Interviewer: How does a nanobody grip a surface that mixes charged arginines, exposed backbone and greasy side chains? That is the problem at this site on alpha-galactosidase from Strongyloidea.

The target sequence, possibly one domain: MSNDLRVIAPEFRRILLNRDVIAIDQDPLGRMGRLMAYMSGISIYVKSITPVYAYDTSFAIAMLNRRNRTNAVQLRLRNLGLTNGRGYLLKNLWSNTPVITVYPSHTLRLRVPATGASMYRAELIKPA

The starting nanobody: DVQLVESGGGLVQAGGSLRLSCAASGFTISTSDVYWGRQAPGKGREWVSDIDPDTGRKYYASSVKGRFTISRDNAKNTLYLQMNNLKPEDTALYYCVKDSDDDYLQRLVWGQGTQVTVSS

This is the structural model for those sequences.
């Protein structure tokens, strides 16, 4: 089973042409996204991205809904590999909502639109 | 409504131990996203430890793993943090934090915190 976001995303190709998605795909770290979970028709991918501090990376999180109905999802960030206790600046790439500070125990609770996507950038907070 | 009351902090010498308690009211701790956090003077807030409400598995920040142990008493609706081999860098205000079930209105509920001061 492929974990690469590009390989799985042919049916979501127009989403991958989004400028924010292209920037994440072309991140200098060069790591591939991985399929981390699949639930209720929703595929969840996580990609390590920059900035990196010591050995800990920032992350992108993508949720792709293949069904023709909106479905709910709950995602605990540390279960996706976001385990740095200093926290992350979480930005929803599909909306104008403010950036929020989140920690590994945070649960993303959201509804993913029918045949739609949600994408977040979780930037690791810089050390003091 | 939802309240978190921390206790058990104090002044302790390096290498010592303390046990923190977080008494919860207005919600059931064993089915909620509750965790320990801390904030050292002049620093940002730091997540320290949680118990996964779904699996019961315990998680720790790398800076405290092997020294701190989280636990809960469901009958008392209380979360605990046993802190062993304390270091001066553990000096901080320690909080219980509840992530909101209905988080469109409120994301985090914070306790007042309990001060832990570790002297050399």
């Amino acid at each position: 089973m492929s974990n690469d976001l590009r390989v799985i995303a042919p049916e979501f190709r127009r989403i991958l042409l989004n400028r924010d998605v292209i920037a994440i795909d072309q991140d200098p770290l060069g790591r591939m996204g991985r399929l981390m979970a699949y639930m209720s028709g929703i595929s969840i991918y996580v990609k390590s991205i920059t900035p990196v501090y010591a050995y800990d990376t920032s992350f992108a999180i993508a949720m792709l809904n293949r069904r023709n109905r909106t479905n709910a999802v709950q995602l605990r960030l540390r279960n996706l590999g976001l385990t740095n206790g200093r926290g992350y600046l979480l930005k929803n790439l599909w909306s104008n909502t403010p950036v929020i500070t989140v920690y590994p125990s945070h649960t993303l609770r959201l509804r993913v639109p029918a045949t739609g996507a949600s994408m977040y950038r979780a930037e690791l907070i810089k050390p003091a | 409504d939802v309240q978190l009351v921390e206790s058990g902090g104090g002044l302790v010498q390096a290498g010592g131990s303390l046990r923190l308690s977080c008494a919860a009211s207005g919600f059931t701790i064993s089915t909620s996203d509750v965790y320990w956090g801390r904030q050292a003077p002049g620093k940002g807030r730091e997540w320290v430890s949680d118990i996964d409400p779904d699996t019961g598995r315990k998680y720790y920040a790398s800076s405290v793993k092997g020294r701190f142990t989280i636990s809960r008493d469901n009958a008392k609706n209380t979360l605990y943090l046993q802190m062993n081999n304390l270091k001066p860098e553990d000096t901080a205000l320690y909080y219980c934090v509840k992530d909101s079930d209905d988080d469109y209105l409120q994301r985090l509920v914070w306790g007042q915190g309990t001060q832990v001061t570790v002297s050399s």

Designer: Structures and outcomes alike are computed predictions, without laboratory measurement. Numbering is sequential along each chain, rather than by an antibody scheme. Each trial modifies the best design so far, the template.

Interviewer: Is p.Asp33Asn + p.Asp99Gln + p.Asp102Glu predicted to bind less or more avidly than the start?

Designer: More avidly, so it becomes the template. In CDR1, Asn33 trades salt bridges with target Arg76 and Arg109 for a hydrogen bond to target Ser105's backbone. In CDR3, Asp99 hydrogen-bonds to target His106, whereas Gln99 rests against it and bonds to target Thr107's backbone. The binder's Glu102 grazes target Arg109. Amides can donate hydrogen bonds, which may suit exposed backbone, but no replacement earns individual credit.

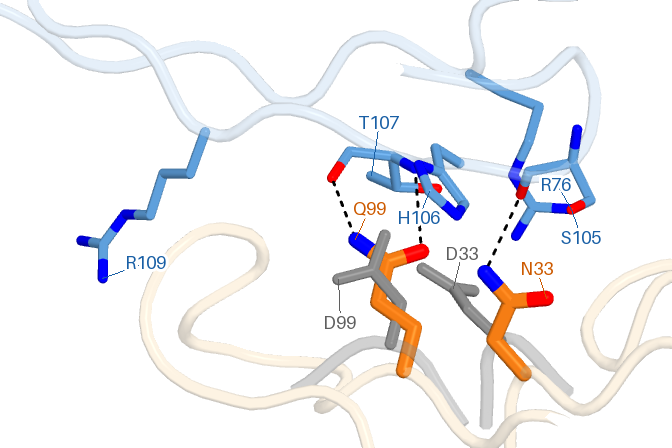
Replacements p.Asp33Asn + p.Asp99Gln, old side chains gray and new orange, with target Arg76, Ser105, His106, Thr107 and Arg109 in blue. Each close-up shows one of several predicted models, with close polar atoms joined by dashes; the text follows the consensus of the predictions, so the two can differ.

Interviewer: Consider p.Tyr59Gln + p.Tyr104Met + p.Leu108Asn. Does it raise, lower or preserve predicted binding?

Designer: Lowers it sharply, leaving no reliable docking. The template's Tyr59 leans on target Arg78, its Tyr104 on target Thr107, and its Leu108 brushes target His106. Losing aromatic packing may be responsible.

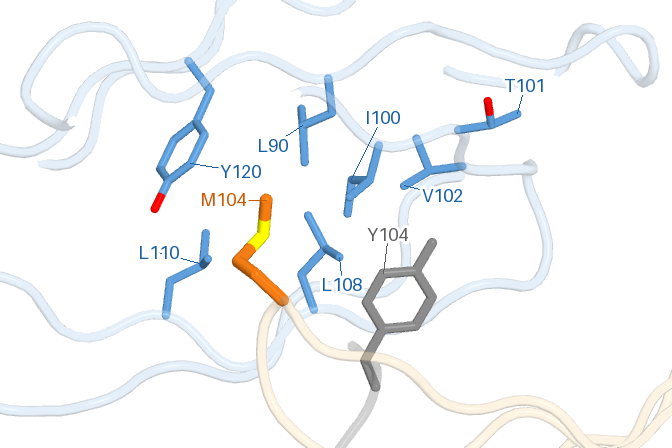
Replacement p.Tyr104Met, overlaid on the earlier pose, with target Leu90, Ile100 and Tyr120.

Interviewer: Would p.Tyr35Thr + p.Leu108Gln be expected to bind less well than the template?

Designer: Yes, far less well, and its placement is uncertain. The binder's Tyr35 lies against target Ser105 and His106, hydrogen-bonding to the latter. Threonine probably cannot reach as far, though the other replacement may contribute.

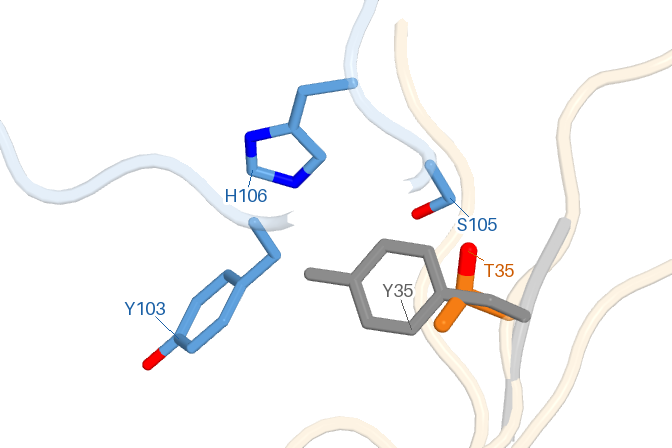
Replacement p.Tyr35Thr, overlaid on the earlier pose, with target Tyr103, Ser105 and His106.

Interviewer: Is p.Gln99Leu modelled as binding less or more avidly?

Designer: Much less avidly, with no dependable binding orientation. Leucine offers bulk, but its side chain cannot reproduce glutamine's hydrogen bond to target Thr107, a likely cause.

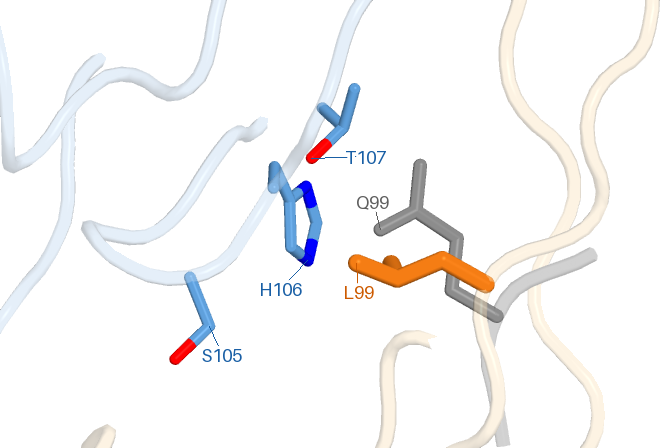
Replacement p.Gln99Leu with target Ser105, His106 and Thr107.

Interviewer: Take p.Leu105Ile. Does predicted binding rise, fall or hold?

Designer: It roughly holds, and the template stays. This CDR3 residue keeps touching target Ile100 and Leu108 and adds Val102 and His106, while binder Asp52 gains a salt bridge to target Arg78. Either hydrophobic isomer seems adequate.

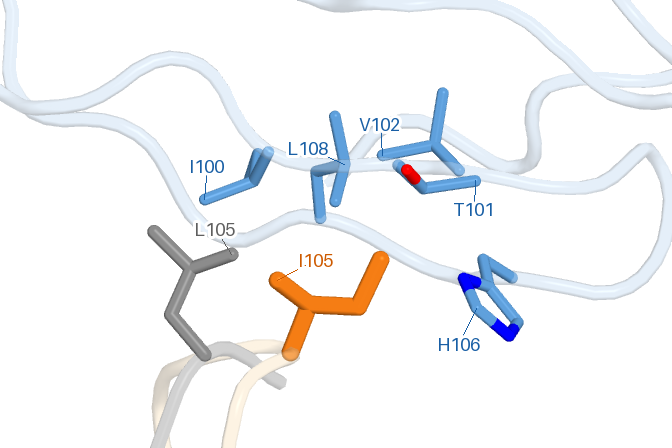
Replacement p.Leu105Ile with target Ile100, Val102, His106 and Leu108.

Interviewer: Would p.Gln99Asn + p.Glu102Asp be predicted to bind less well?

Designer: Yes, much less well, and no trustworthy complex emerges. Both side chains shorten by one carbon. Since binder Glu102 only skims target Arg109, I suspect that Asn99 falls short of target Thr107, but this trial cannot separate them.

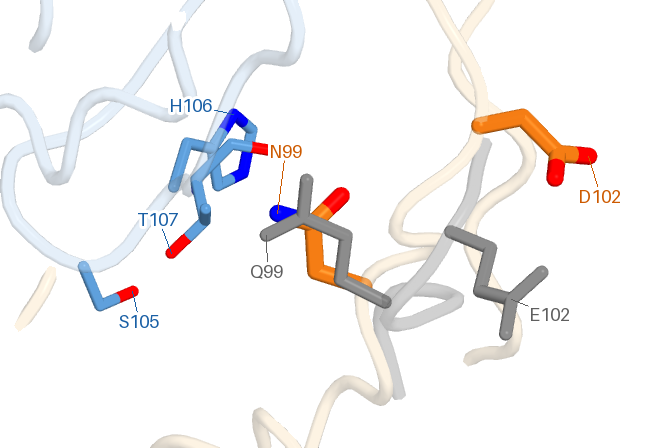
Replacements p.Gln99Asn + p.Glu102Asp with target Ser105, His106 and Thr107.

Interviewer: Should we expect p.Asp50Gly to bind less or more avidly?

Designer: Far less avidly, with its predicted position unresolved. In CDR2, Asp50 pairs with target Arg78 and sits against target Ser105. Glycine supplies neither charge nor packing, and may also loosen the binder's backbone.

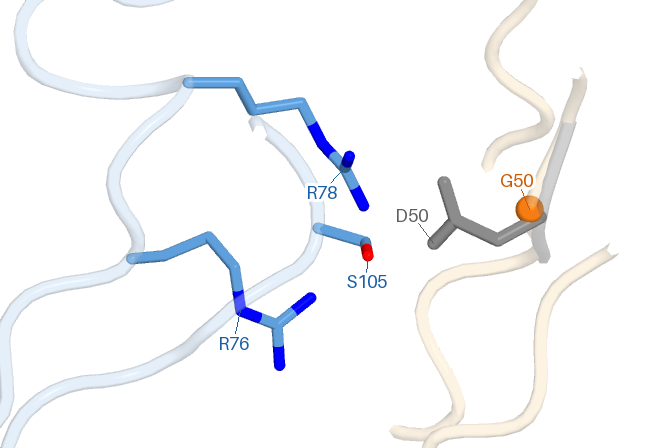
Replacement p.Asp50Gly, overlaid on the earlier pose, with target Arg76, Arg78 and Ser105.

Interviewer: Consider p.Asn33Leu. Does it raise, lower or preserve computed binding?

Designer: Lowers it greatly, without a convincing docked arrangement. The binder loses the amide that bonds to target Ser105's backbone, suggesting that similar size cannot substitute for polarity here.

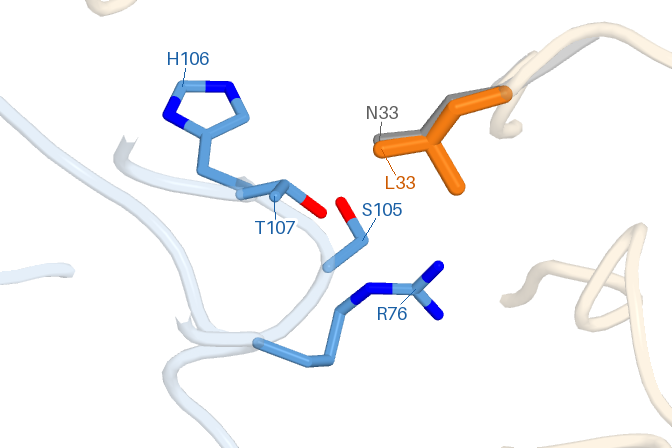
Replacement p.Asn33Leu with target Arg76, Ser105, His106 and Thr107.

Interviewer: Would p.Asp50Glu be expected to bind less well?

Designer: Yes, far less well. Yet the longer acid keeps its salt bridge to target Arg78, adds one to target Arg76 and hydrogen-bonds to target Ser105. The contacts don't explain this loss.

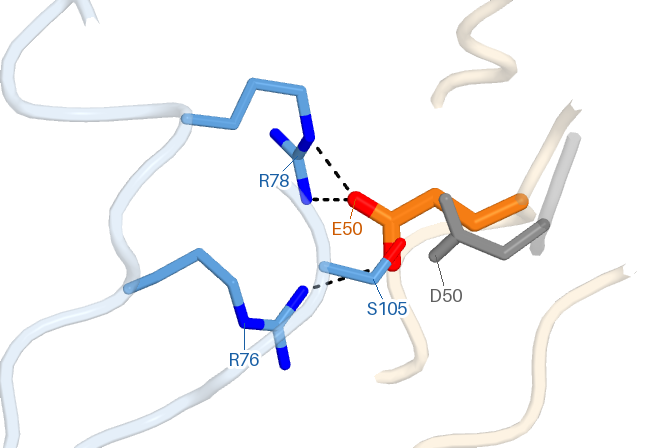
Replacement p.Asp50Glu with target Arg76, Arg78 and Ser105.

Interviewer: Is p.Ser100Ile predicted to bind less or more avidly?

Designer: More avidly, and it is carried forward. Neither side chain touches the target consistently, although binder Asp52 gains a salt bridge with target Arg78. The branched isoleucine might shape CDR3, but that is conjecture.

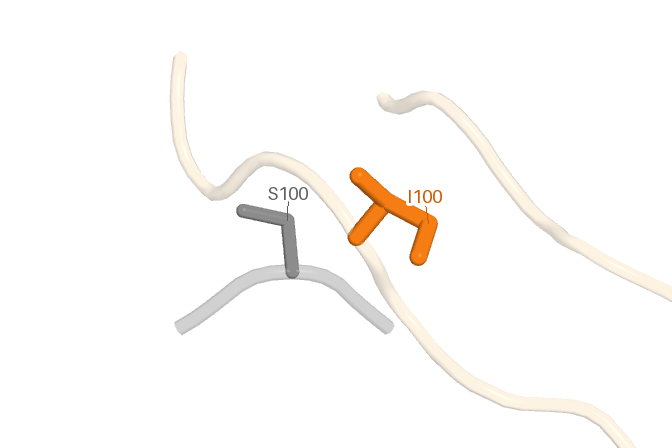
Replacement p.Ser100Ile, with no target residue near enough to draw.

Interviewer: Take p.Gln99Ala. Does modelled binding rise, fall or hold?

Designer: It falls steeply. Alanine gives up the contacts with target His106 and Thr107, and binder Asp54 loses its salt bridge to target Arg76. Glutamine's reach and amide both appear to matter.

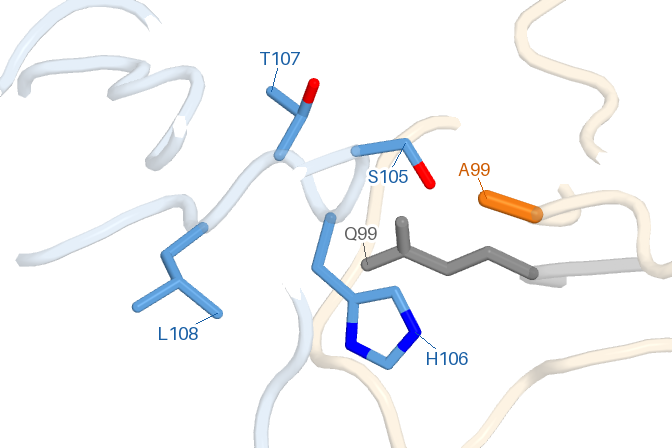
Replacement p.Gln99Ala with target Ser105, His106, Thr107 and Leu108.

Interviewer: Would p.Tyr59Lys + p.Gln99Met be predicted to bind less well?

Designer: Yes, much less well, and it cannot be placed reliably. Lysine would put positive charge beside target Arg78, while methionine lacks the amide that bonds to target Thr107. Either could hurt.

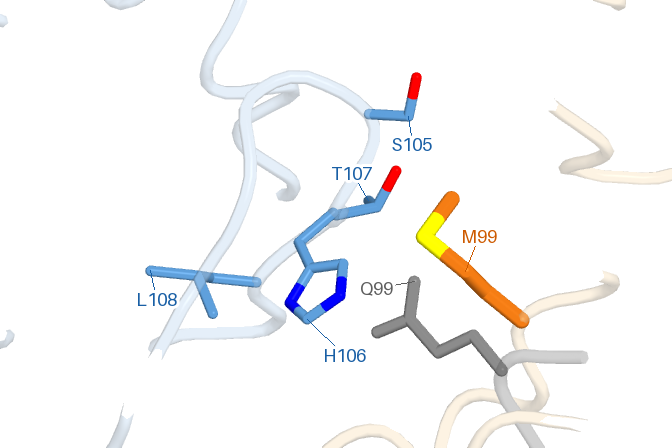
Replacement p.Gln99Met with target Ser105, His106, Thr107 and Leu108.

Interviewer: Is p.Asp52Gln + p.Gln106Tyr modelled as binding less or more avidly?

Designer: More avidly, and both enter the template. In CDR2, Gln52 surrenders salt bridges with target Arg76 and Arg78, simply resting on Arg76. In CDR3, Tyr106 exchanges a hydrogen bond to target His106 for one to target Thr101's backbone, and lies against target Ile100, His106 and Leu108. Binder Tyr104 also gains bonds to the backbone of target Leu90 and Pro98. Covering the hydrophobic patch may outweigh the lost charge pairs, though neither replacement is tested alone.

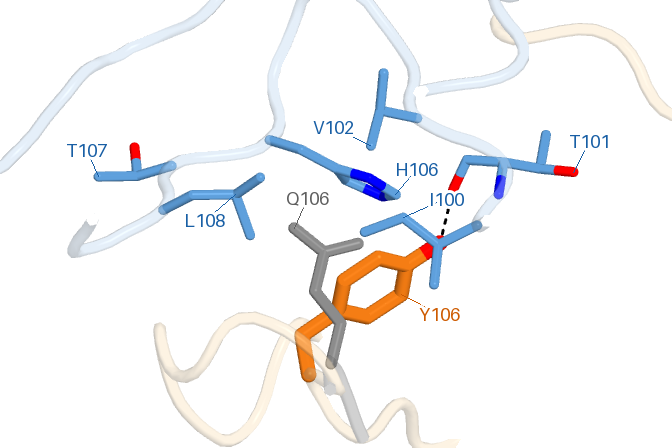
Replacement p.Gln106Tyr with target Ile100, Thr101, His106 and Leu108.

Interviewer: Consider p.Glu102Asp + p.Tyr104Val + p.Tyr106Gln. Does it raise, lower or preserve predicted binding?

Designer: Lowers it. The template's Glu102 now forms a salt bridge with target Arg109, which aspartate loses. Valine abandons Tyr104's backbone bonds and its packing against target Leu90, Thr97, Ile100 and Tyr120. Binder Gln106 lets go of target Ile100 and Thr101. Each smaller side chain may share the blame.

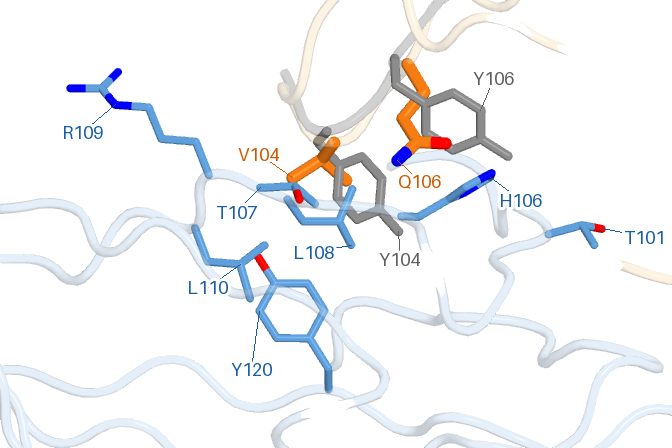
Replacements p.Tyr104Val + p.Tyr106Gln with target Thr101, His106, Leu108 and Tyr120.

Interviewer: Would p.Gln52Ser + p.Glu102Leu be expected to bind less well?

Designer: Yes, far less well. Serine leaves target Arg76 and only grazes Arg78. Leucine loses all of Glu102's steady contacts, including the hydrogen bond to target Gln74 and the salt bridge and backbone pairing with target Arg109. Binder Gln99 also loses its bond to target Thr107, so the disruption seems to spread along CDR3.

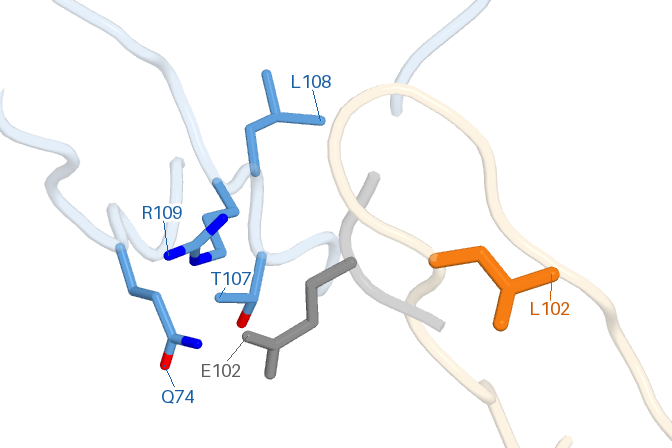
Replacement p.Glu102Leu with target Gln74, Thr107, Leu108 and Arg109.

Interviewer: Is p.Gln52Lys + p.Tyr104Met predicted to bind less or more avidly?

Designer: Much less avidly. Lysine loses the packing against target Arg76, perhaps through charge repulsion. Methionine still meets target Leu90, Ile100 and Tyr120, but lacks tyrosine's hydroxyl for bonding to backbone. Their shares of the loss are unknown.

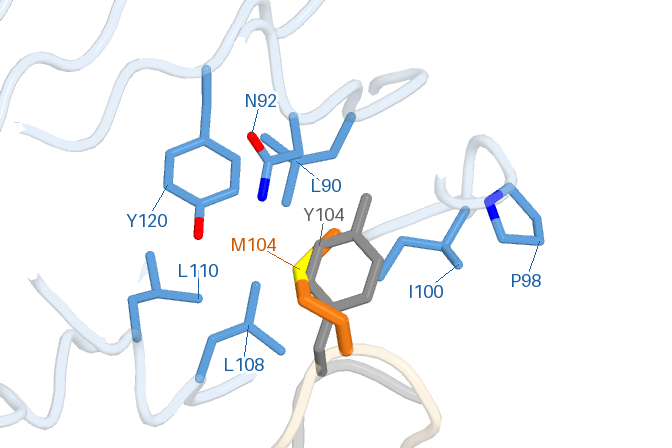
Replacement p.Tyr104Met with target Leu90, Pro98, Ile100 and Tyr120.

Interviewer: Take p.Thr55Ser + p.Asp103Tyr + p.Tyr106Gln. Does computed binding rise, fall or hold?

Designer: It falls. Binder position 55 makes no lasting contact either way, and the new tyrosine settles against target Arg109, which the aspartate only brushes. Binder Gln106 again loses target Ile100 and Thr101. Both setbacks involving that reversal point toward tyrosine at 106, without isolating it.

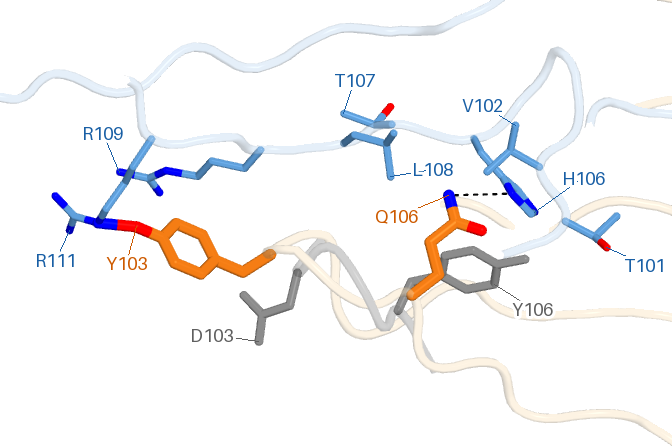
Replacements p.Tyr106Gln + p.Asp103Tyr with target Thr101, His106, Leu108 and Arg109.

Interviewer: Which design is best overall?

Designer: The one carrying p.Asp33Asn + p.Asp52Gln + p.Asp99Gln + p.Ser100Ile + p.Asp102Glu + p.Gln106Tyr. It is predicted to bind far better than the start, with a confidently modelled interface.

Its sequence: DVQLVESGGGLVQAGGSLRLSCAASGFTISTSNVYWGRQAPGKGREWVSDIQPDTGRKYYASSVKGRFTISRDNAKNTLYLQMNNLKPEDTALYYCVKQIDEDYLYRLVWGQGTQVTVSS

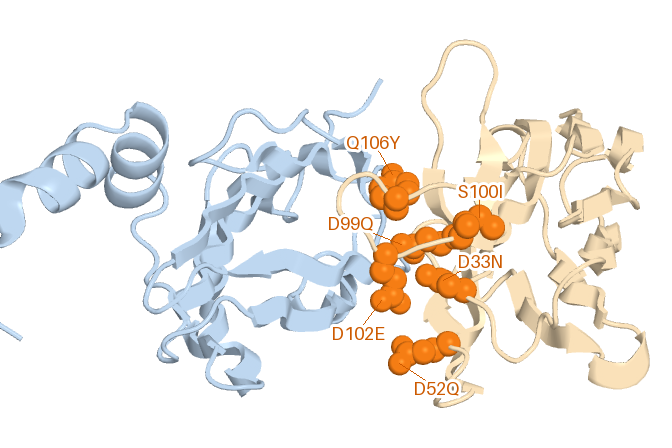
The final complex, target pale blue and binder pale orange, with side chains that differ from the start as orange spheres.

Interviewer: What does this target want from a binder?

Designer: Along target Ser105 to Thr107, the predictions favor hydrogen-bonding partners: binder Asn33, Tyr35 and Gln99. At target Arg78, they favor the binder's short acid Asp50, alongside Tyr59, while framework Trp47 holds target Gly85, Tyr103 and Pro104. Binder Ile100 seems to help indirectly.

Combined replacements suggest a long acid at binder 102 for target Arg109, and tyrosines at binder 104 and 106 to cover the patch around target Ile100 while bonding to backbone. Neutral glutamine is accommodated at binder 52.

The predictions argue against leucine at binder 33, nonpolar residues at 99, glycine or glutamate at 50 and, less certainly, lysines facing the target's arginines.